User: How does an antibody grip a surface where exposed tryptophans and strand backbone lie among acidic and basic side chains? The target is a DUF2188 domain-containing protein from Telmatospirillum, possibly just one domain of it.

Target: MPASDWKTITTDDYAADGISTVERAEFGRSTVDIFPCPQNKGKWKYVIDGKVWGWSDDRESAMRDAEVNGWDSEANTLYGRHMRP

Starting Fv, numbered sequentially along each chain: VH: DVQLQESGPSLVKPSQTLSLTCSVTGDSIRRGGWSWIRKFPGNRLEYMGFVALSGNTEYNPSLKSRISITRDTSKNQYYLDLNSVTTEDTATYYCANRQLDYWGQGTLVTVSA VL: DIVLTQSPATLSVTPGNSVSLSCRASQSVSKSLHWYQQKSHESPRLLIKYASESVSGIPSRFSGSGSGTDFTLSINSVETEDFGMYFCQQNYAFPPTFGGGTKLEIK

Structure prediction before any mutation:
């Protein structure tokens, strides 16, 4: 995987929290967003397929943890397991 | 089929460190995140913290100066250390995965002088 | 911290009847609200994830609804094995927090 597949995206998906831009990446069938967590100063939140998944103390850690959990998501594992010989 | 099992002492004296082990089978702990939760007498549940894939830890601010969660991926185990315990730390301690859909059986730890 | 308030504290029901349990959040948790059952001397068991998503191995009589601050767990035709404690839990903000629980008991 390239180390920098992340893009800055404008979205209204998190407007209720005052978030208008996120870092977004795709890992297989999953979409992952990371952004500074509005509820926890100094933390980064990561969201996988619209579901809050976790938090990290910095952007780099959030990217690493979110990527692994993105590949291990239900979209990538449940569907693939049912379809594999 | 992930299984988790807590182990450690059932009795700890005040001011000591409470140390517990969670042994995980059916998945590698280097994947995802792994949590500790406790249940006090009176049915109050408290999320204590987790350790993530990166080794990153996130602790409940109520415990931040006293808690440490570590892991040993070669043994597929992760650990809780809670320093300077008082009788208010008496609880049943659970290990669980990040999503809280797999839980251990829980272990009662009593803190008593 | 996000406070989850469950009501009622205790709910007495005759088996066969249907019930609804309430969880209210002190601020929006979107759909990041989950329901657990805990029977005496057991660990919590996940019943419903993300407000309304089913969990493998959980009877279909359990269902969930809601978004934001108001959430409901519904049990259609309560069975004797359903008696115990029920907790809601949010993972929208750190730390994740739990409600105080509703005890479901036989009438």
């Amino acid at each position: 995987m390239p180390a920098s597949d992340w893009k800055t995206i404008t979205t209204d998906d998190y407007a209720a929290d005052g978030i208008s831009t996120v870092e977004r990446a795709e890992f297989g069938r999953s979409t992952v967003d990371i952004f500074p967590c509005p509820q926890n100063k100094g933390k980064w939140k990561y969201v996988i397929d619209g579901k809050v998944w976790g938090w990290s103390d910095d952007r780099e850690s959030a990217m690493r943890d979110a990527e692994v959990n993105g590949w291990d998501s239900e979209a990538n594992t449940l569907y693939g397991r049912h379809m594999r010989p | 089929d992930v299984q988790l099992q807590e182990s450690g002492p059932s009795l700890v004296k005040p001011s000591q460190t409470l140390s517990l082990t969670c042994s995980v089978t059916g998945d590698s702990i280097r994947r995802g995140g792994w949590s500790w939760i406790r249940k006090f007498p009176g049915n109050r549940l408290e999320y204590m913290g987790f350790v993530a894939l990166s080794g990153n830890t996130e602790y409940n601010p109520s415990l931040k100066s006293r808690i440490s969660i570590t892991r040993d991926t070669s043994k597929n185990q992760y650990y809780l250390d809670l320093n300077s315990v008082t009788t208010e730390d008496t609880a049943t301690y659970y290990c669980a995965n990040r999503q809280l859909d797999y839980w251990g059986q829980g272990t009662l730890v009593t803190v008593s002088a | 911290d996000i406070v989850l308030t469950q009501s009622p504290a205790t709910l007495s029901v005759t088996p066969g009847n249907s019930v609804s349990l309430s969880c209210r959040a002190s601020q929006s948790v979107s759909k990041s609200l989950h329901w657990y059952q805990q029977k005496s001397h057991e660990s919590p068991r996940l019943l419903i994830k993300y407000a309304s998503e089913s969990v493998s191995g959980i009877p279909s009589r359990f269902s969930g609804s809601g978004s934001g601050t108001d959430f409901t767990l519904s049990i259609n035709s309560v069975e004797t094995e359903d008696f115990g404690m029920y907790f809601c839990q949010q993972n929208y903000a750190f730390p994740p927090t739990f409600g105080g629980g509703t005890k479901l008991e036989i009438k």

Reply: It has to cover the aromatic rings while finding partners for nearby polar groups. All structures and binding changes here are computed rather than measured. Binder residues are marked heavy or light, and the rest are the target's. Each variant is compared with the reference, the best design so far.

User: Could heavy Gly32Ala give the binder a tighter hold?

Reply: No, the predicted hold is looser. This CDR-H1 glycine grazes target Asn69. Alanine makes no steady contact, and neighbouring heavy Arg31 loses its salt bridge to Asp72, so even a methyl group may disturb the loop.

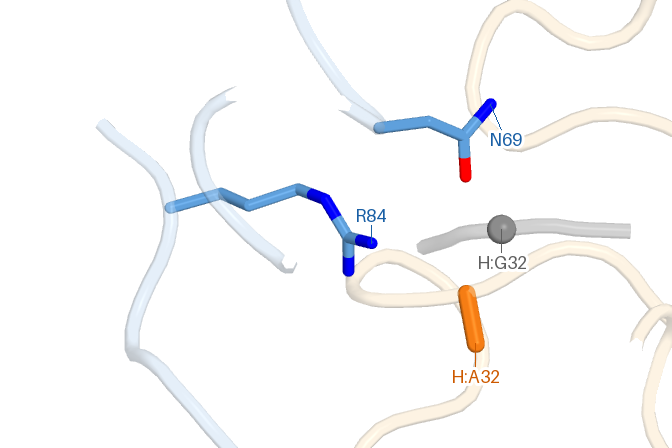
Heavy Gly32Ala near Asn69 and Arg84, with the old side chain gray, the new one orange and target residues blue. In every panel, a dashed line is a polar contact in that particular model; the text goes by what most predictions agree on, which may be fewer bonds.

User: If we swap in heavy Arg98Tyr, does the binder hold on differently?

Reply: Yes, it loses hold in the model. In CDR-H3, both residues hydrogen-bond to the Trp53 backbone and lie against Trp53 and Trp55. Tyrosine also touches Gly54, but heavy Glu58 slips off Trp55. A rigid ring may fit poorly here.

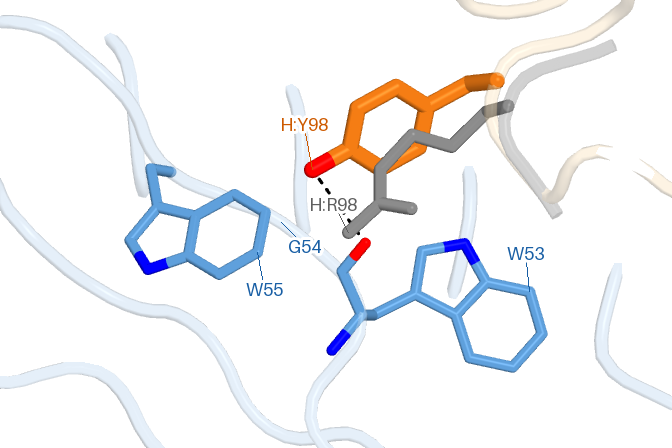
Heavy Arg98Tyr with target Trp53, Gly54 and Trp55.

User: Does heavy Ser54Glu leave binding intact?

Reply: No, predicted binding is severely impaired. This CDR-H2 serine hydrogen-bonds to Asp65 through both backbone and side chain. With glutamate, the model finds no reliable placement, plausibly because two carboxylates would repel.

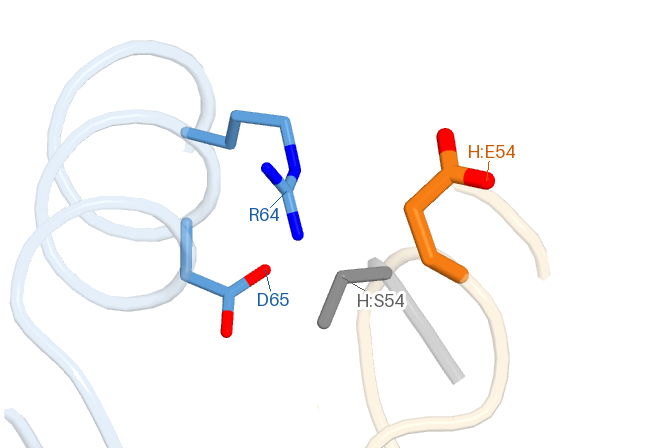
Heavy Ser54Glu laid onto the earlier pose, beside target Arg64 and Asp65.

User: In which direction does heavy Glu58Gln push binding?

Reply: Upward, by prediction. The CDR-H2 glutamate forms a salt bridge with Lys43 but sits near negatively charged Asp57. Glutamine hydrogen-bonds to both and still rests on Trp55 and Ser56, while heavy Gln99 gains a bond to Trp53. Relieving repulsion apparently outweighs losing the salt bridge. This becomes the reference.

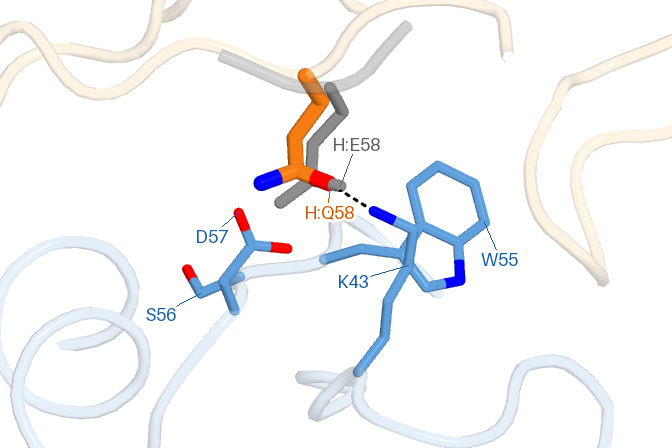
Heavy Glu58Gln with target Lys43, Trp55, Ser56 and Asp57.

User: Would you expect heavy Gln58Asn to loosen the hold?

Reply: Yes, the modelled hold loosens. The shorter amide keeps Lys43 and bonds to the Trp55 backbone, but gives up the Asp57 bond and the packing against Trp55 and Ser56. Glutamine's extra reach seems to matter.

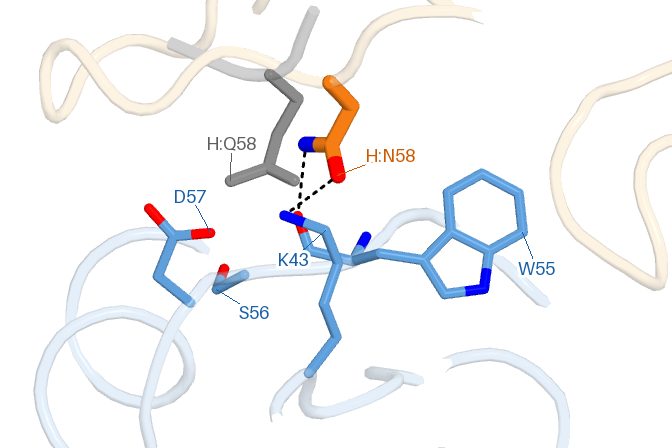
Heavy Gln58Asn with target Lys43, Trp55, Ser56 and Asp57.

User: Could heavy Asn56His tighten the hold?

Reply: No, it is predicted to be far looser. This CDR-H2 asparagine only brushes Asp65. Histidine bonds to Ser61, but hydrogen bonds from heavy Gln58 to Lys43 and heavy Gln99 to Trp53 vanish, as does light Phe94's contact with Lys43. The cost may lie in those indirect losses.

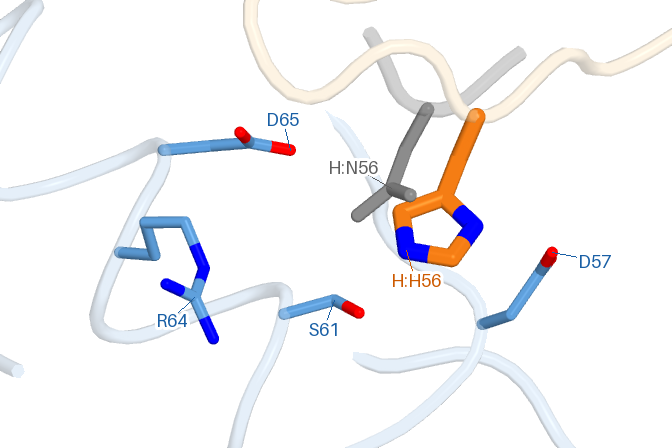
Heavy Asn56His with target Asp57, Ser61, Arg64 and Asp65.

User: Does the binder hold on differently with light Gln27Asn?

Reply: Not really; the prediction is about the same. The CDR-L1 glutamine skims Gln39, and asparagine has no lasting contact, so little appears to be at stake.

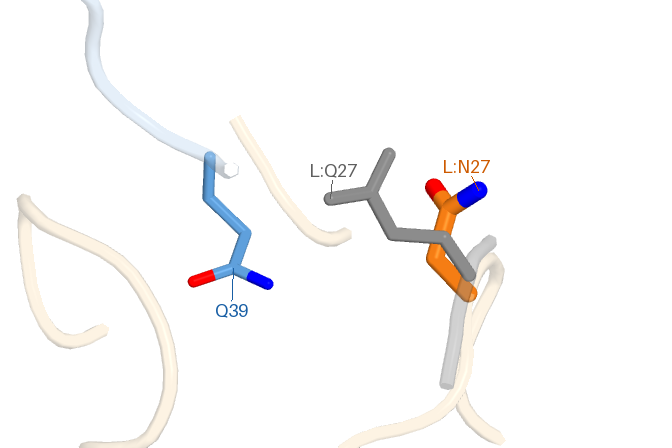
Light Gln27Asn near target Gln39.

User: Does heavy Arg98Gln leave binding intact?

Reply: Yes, and predicted binding improves. Glutamine gives up arginine's packing on the tryptophans, keeps the Trp53 backbone bond and adds one to Tyr46. Heavy Phe50 also settles against Trp55, and heavy Arg31 against Asp72. A compact amide seems to suit these polar partners better than arginine or tyrosine. This is the new reference.

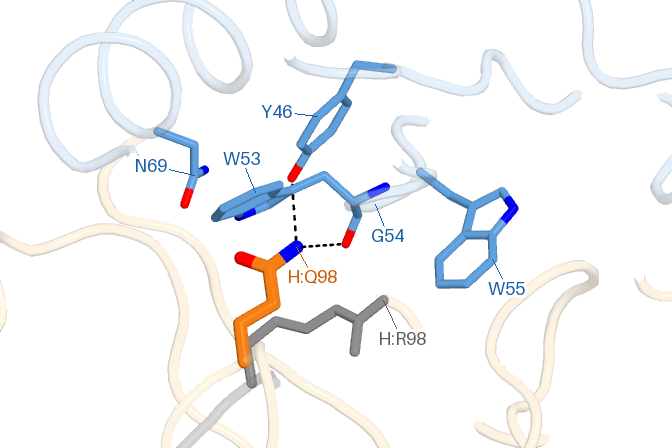
Heavy Arg98Gln with target Tyr46, Trp53, Gly54, Trp55 and Asn69.

User: Which way does heavy Asn56Trp push binding?

Reply: Sharply downward in the model. In the current reference, the asparagine hydrogen-bonds to Ser56, Asp65 and the Trp55 backbone. Tryptophan only leans on Trp55, Ser56 and Asp57, and heavy Gln58 loses its Lys43 bond. Such bulk probably cannot make up for the polar network it displaces.

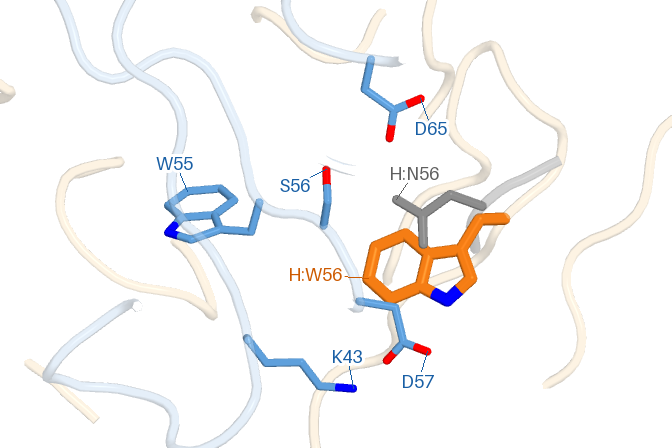
Heavy Asn56Trp with target Lys43, Trp55, Ser56, Asp57 and Asp65.

User: Would you expect heavy Ile29Thr to loosen the hold?

Reply: No, the computed hold tightens, making this the reference. Neither residue at this CDR-H1 position steadily touches the target, and heavy Phe50 loses its Trp55 contact, so the contacts don't explain the gain.

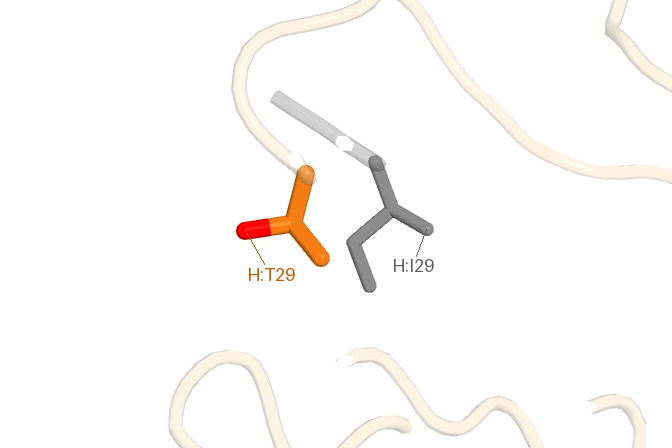
Heavy Ile29Thr, with no target residue close enough to draw.

User: Could heavy Asn56His give this reference a tighter hold?

Reply: No, the predicted hold stays similar. Histidine trades asparagine's hydrogen bonds for one to the Asp57 backbone, plus packing on Ser56, Asp57 and Ser61. This time heavy Gln58 and Gln99 keep their bonds, which may explain why the mutation is tolerated. Its effect depends on the surrounding design.

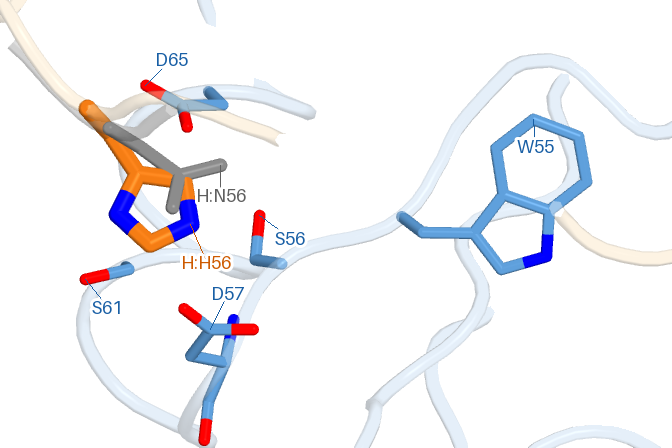
Heavy Asn56His with target Trp55, Ser56, Asp57, Ser61 and Asp65.

User: If we swap in light Phe94Leu, does the hold change?

Reply: Not appreciably, in the model. Both residues at this CDR-L3 position sit against Lys43 and Trp55 and bond to Asn40 through their backbone. Hydrophobic cover seems sufficient without an aromatic ring.

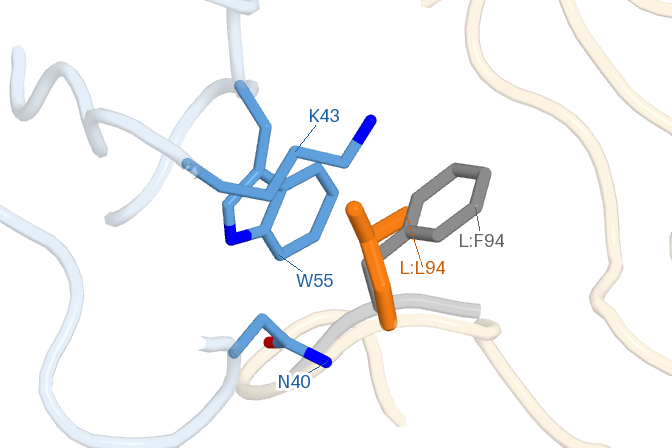
Light Phe94Leu with target Asn40, Lys43 and Trp55.

User: Does heavy Gln58Gly leave binding intact?

Reply: No, it impairs predicted binding. The Lys43 and Asp57 bonds and Trp55 packing disappear, leaving a faint touch on Lys43. Heavy Gln98 also loses its bonds to Tyr46 and Trp53, suggesting that heavy Gln58 steadies the wider interface.

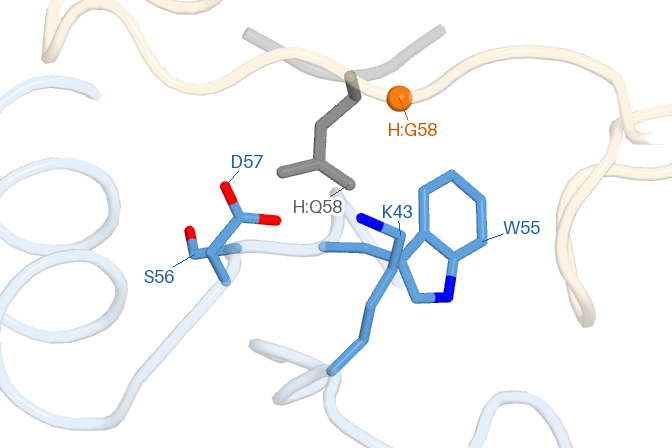
Heavy Gln58Gly with target Lys43, Trp55, Ser56 and Asp57.

User: In which direction does heavy Ala52Ser push binding?

Reply: Nowhere; the prediction stays put. In CDR-H2, serine turns alanine's glancing contact with Asp65 into a hydrogen bond. That aspartate already pairs with heavy Ser54 and Asn56, so another donor may add little.

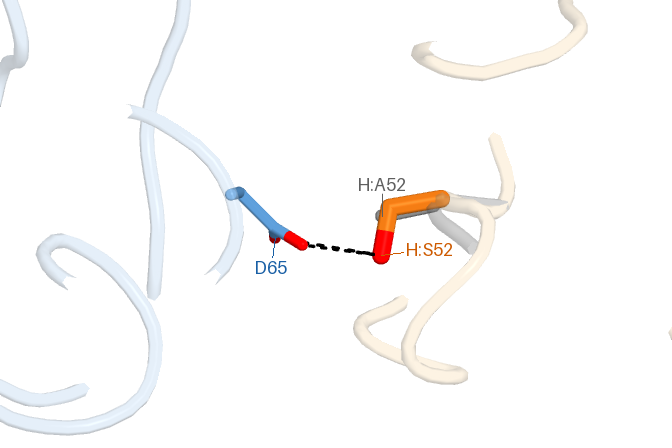
Heavy Ala52Ser beside target Asp65.

User: Would you expect heavy Thr57Asn to loosen the hold?

Reply: No, the modelled hold is essentially unchanged. Both residues merely graze target Asp57, so this CDR-H2 side chain probably contributes little.

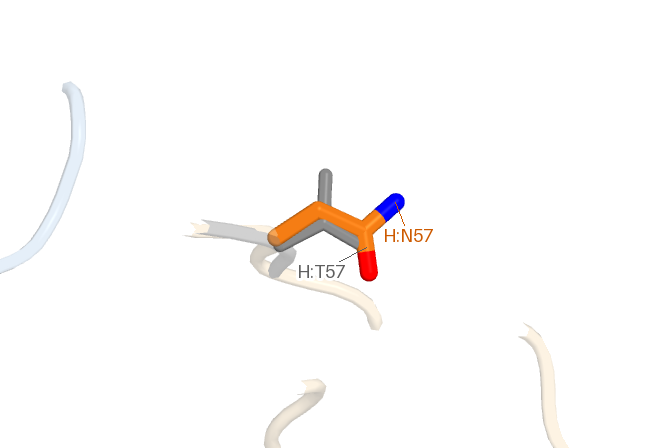
Heavy Thr57Asn, with no target residue near enough to draw.

User: Could light Lys49Leu give a tighter hold?

Reply: No, a looser one is predicted. This framework lysine forms a salt bridge with Glu74, whereas leucine lies against Lys51 and Tyr79. The pose shifts, and despite some new contacts, bonds from light Asn91 to the Val52 backbone and heavy Gln99 to Trp53 break. The charge pair likely helps position the binder.

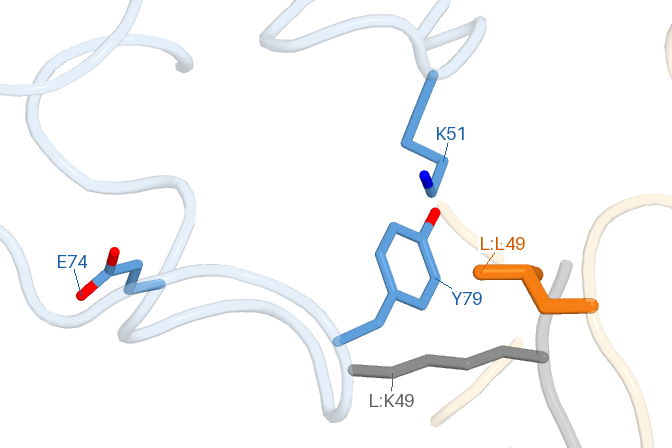
Light Lys49Leu with target Lys51, Glu74 and Tyr79.

User: Does the binder hold on differently with heavy Gly32Asp?

Reply: Yes, its computed hold weakens. Glycine lightly touches Val68, Asn69 and Asp72, while aspartate finds no steady partner, and light Phe94 loses Lys43. Nearby Asp72 may repel it, but since alanine also fares worse, the loop may simply favor glycine.

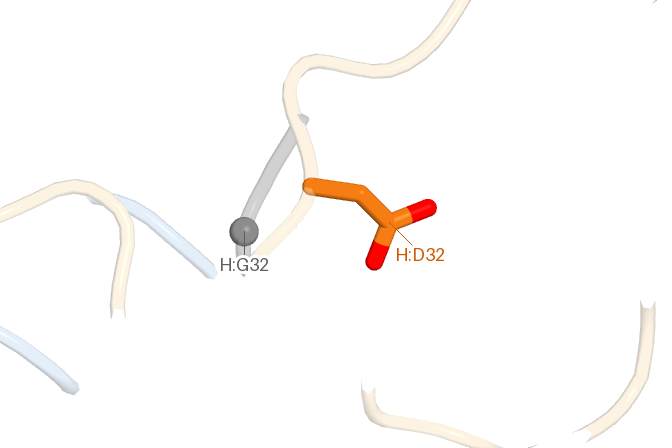
Heavy Gly32Asp, with the old binder laid onto the new pose and no target residue close enough to draw.

User: Does heavy Ser54Trp leave binding intact?

Reply: Yes, predicted binding is essentially untouched. Tryptophan exchanges the Asp65 bond for packing on Arg64 and Val68, while light Tyr92 loses contact with Gln39 and Val52. With room for so large a ring, glutamate's problem was probably its charge.

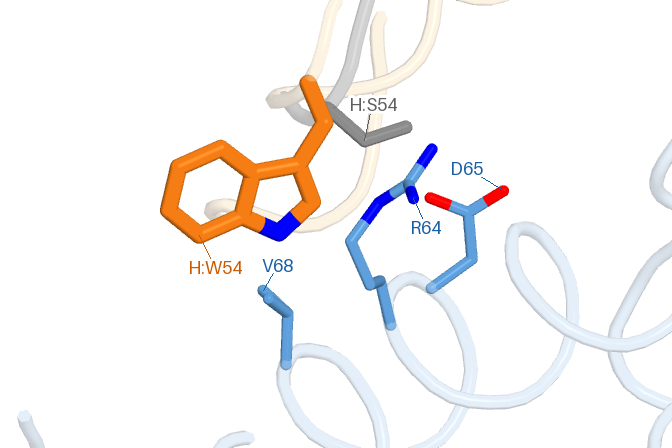
Heavy Ser54Trp with target Arg64, Asp65 and Val68.

User: Which design comes out best?

Reply: The one carrying heavy Ile29Thr + Glu58Gln + Arg98Gln, predicted to bind far better than the start, with a confidently modelled interface.

Its sequence: VH: DVQLQESGPSLVKPSQTLSLTCSVTGDSTRRGGWSWIRKFPGNRLEYMGFVALSGNTQYNPSLKSRISITRDTSKNQYYLDLNSVTTEDTATYYCANQQLDYWGQGTLVTVSA VL: DIVLTQSPATLSVTPGNSVSLSCRASQSVSKSLHWYQQKSHESPRLLIKYASESVSGIPSRFSGSGSGTDFTLSINSVETEDFGMYFCQQNYAFPPTFGGGTKLEIK

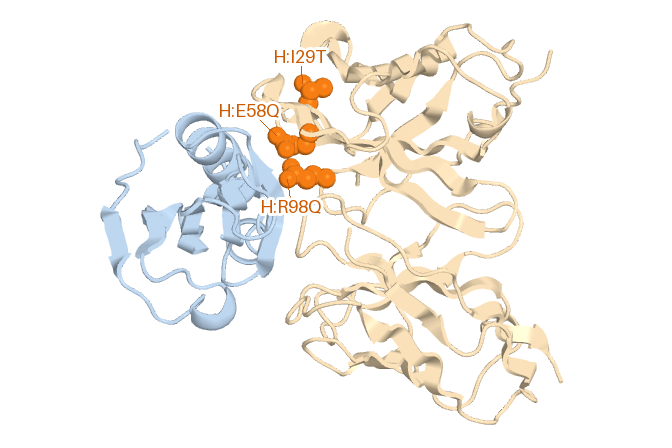
The whole final complex, with the target pale blue, the binder pale orange and side chains that differ from the start as orange spheres.

User: So what does this target want from a binder?

Reply: The predictions favor neutral amides around the Trp53 to Trp55 strand: heavy Gln58 spanning Lys43 and Asp57, heavy Gln98 bonding to Tyr46, Asn69 and the Trp53 backbone, and heavy Asn56 linking Ser56 and Asp65. They also favor light Lys49 opposite Glu74, glycine at heavy 32 and, for unclear reasons, threonine at heavy 29. Either phenylalanine or leucine at light 94 can cover Trp55.

Other contacts in the final model go untested: heavy Arg31 with Asp72, heavy Leu53 with Val68, heavy Gln99 with Trp53, light Glu53 with Lys51, and light Tyr50, Asn91 and Tyr92 around Val52.

The predictions argue against acids facing Asp57 or Asp65, shortening heavy Gln58, tyrosine at heavy 98 and tryptophan at heavy 56, where even histidine is tolerated in only one background.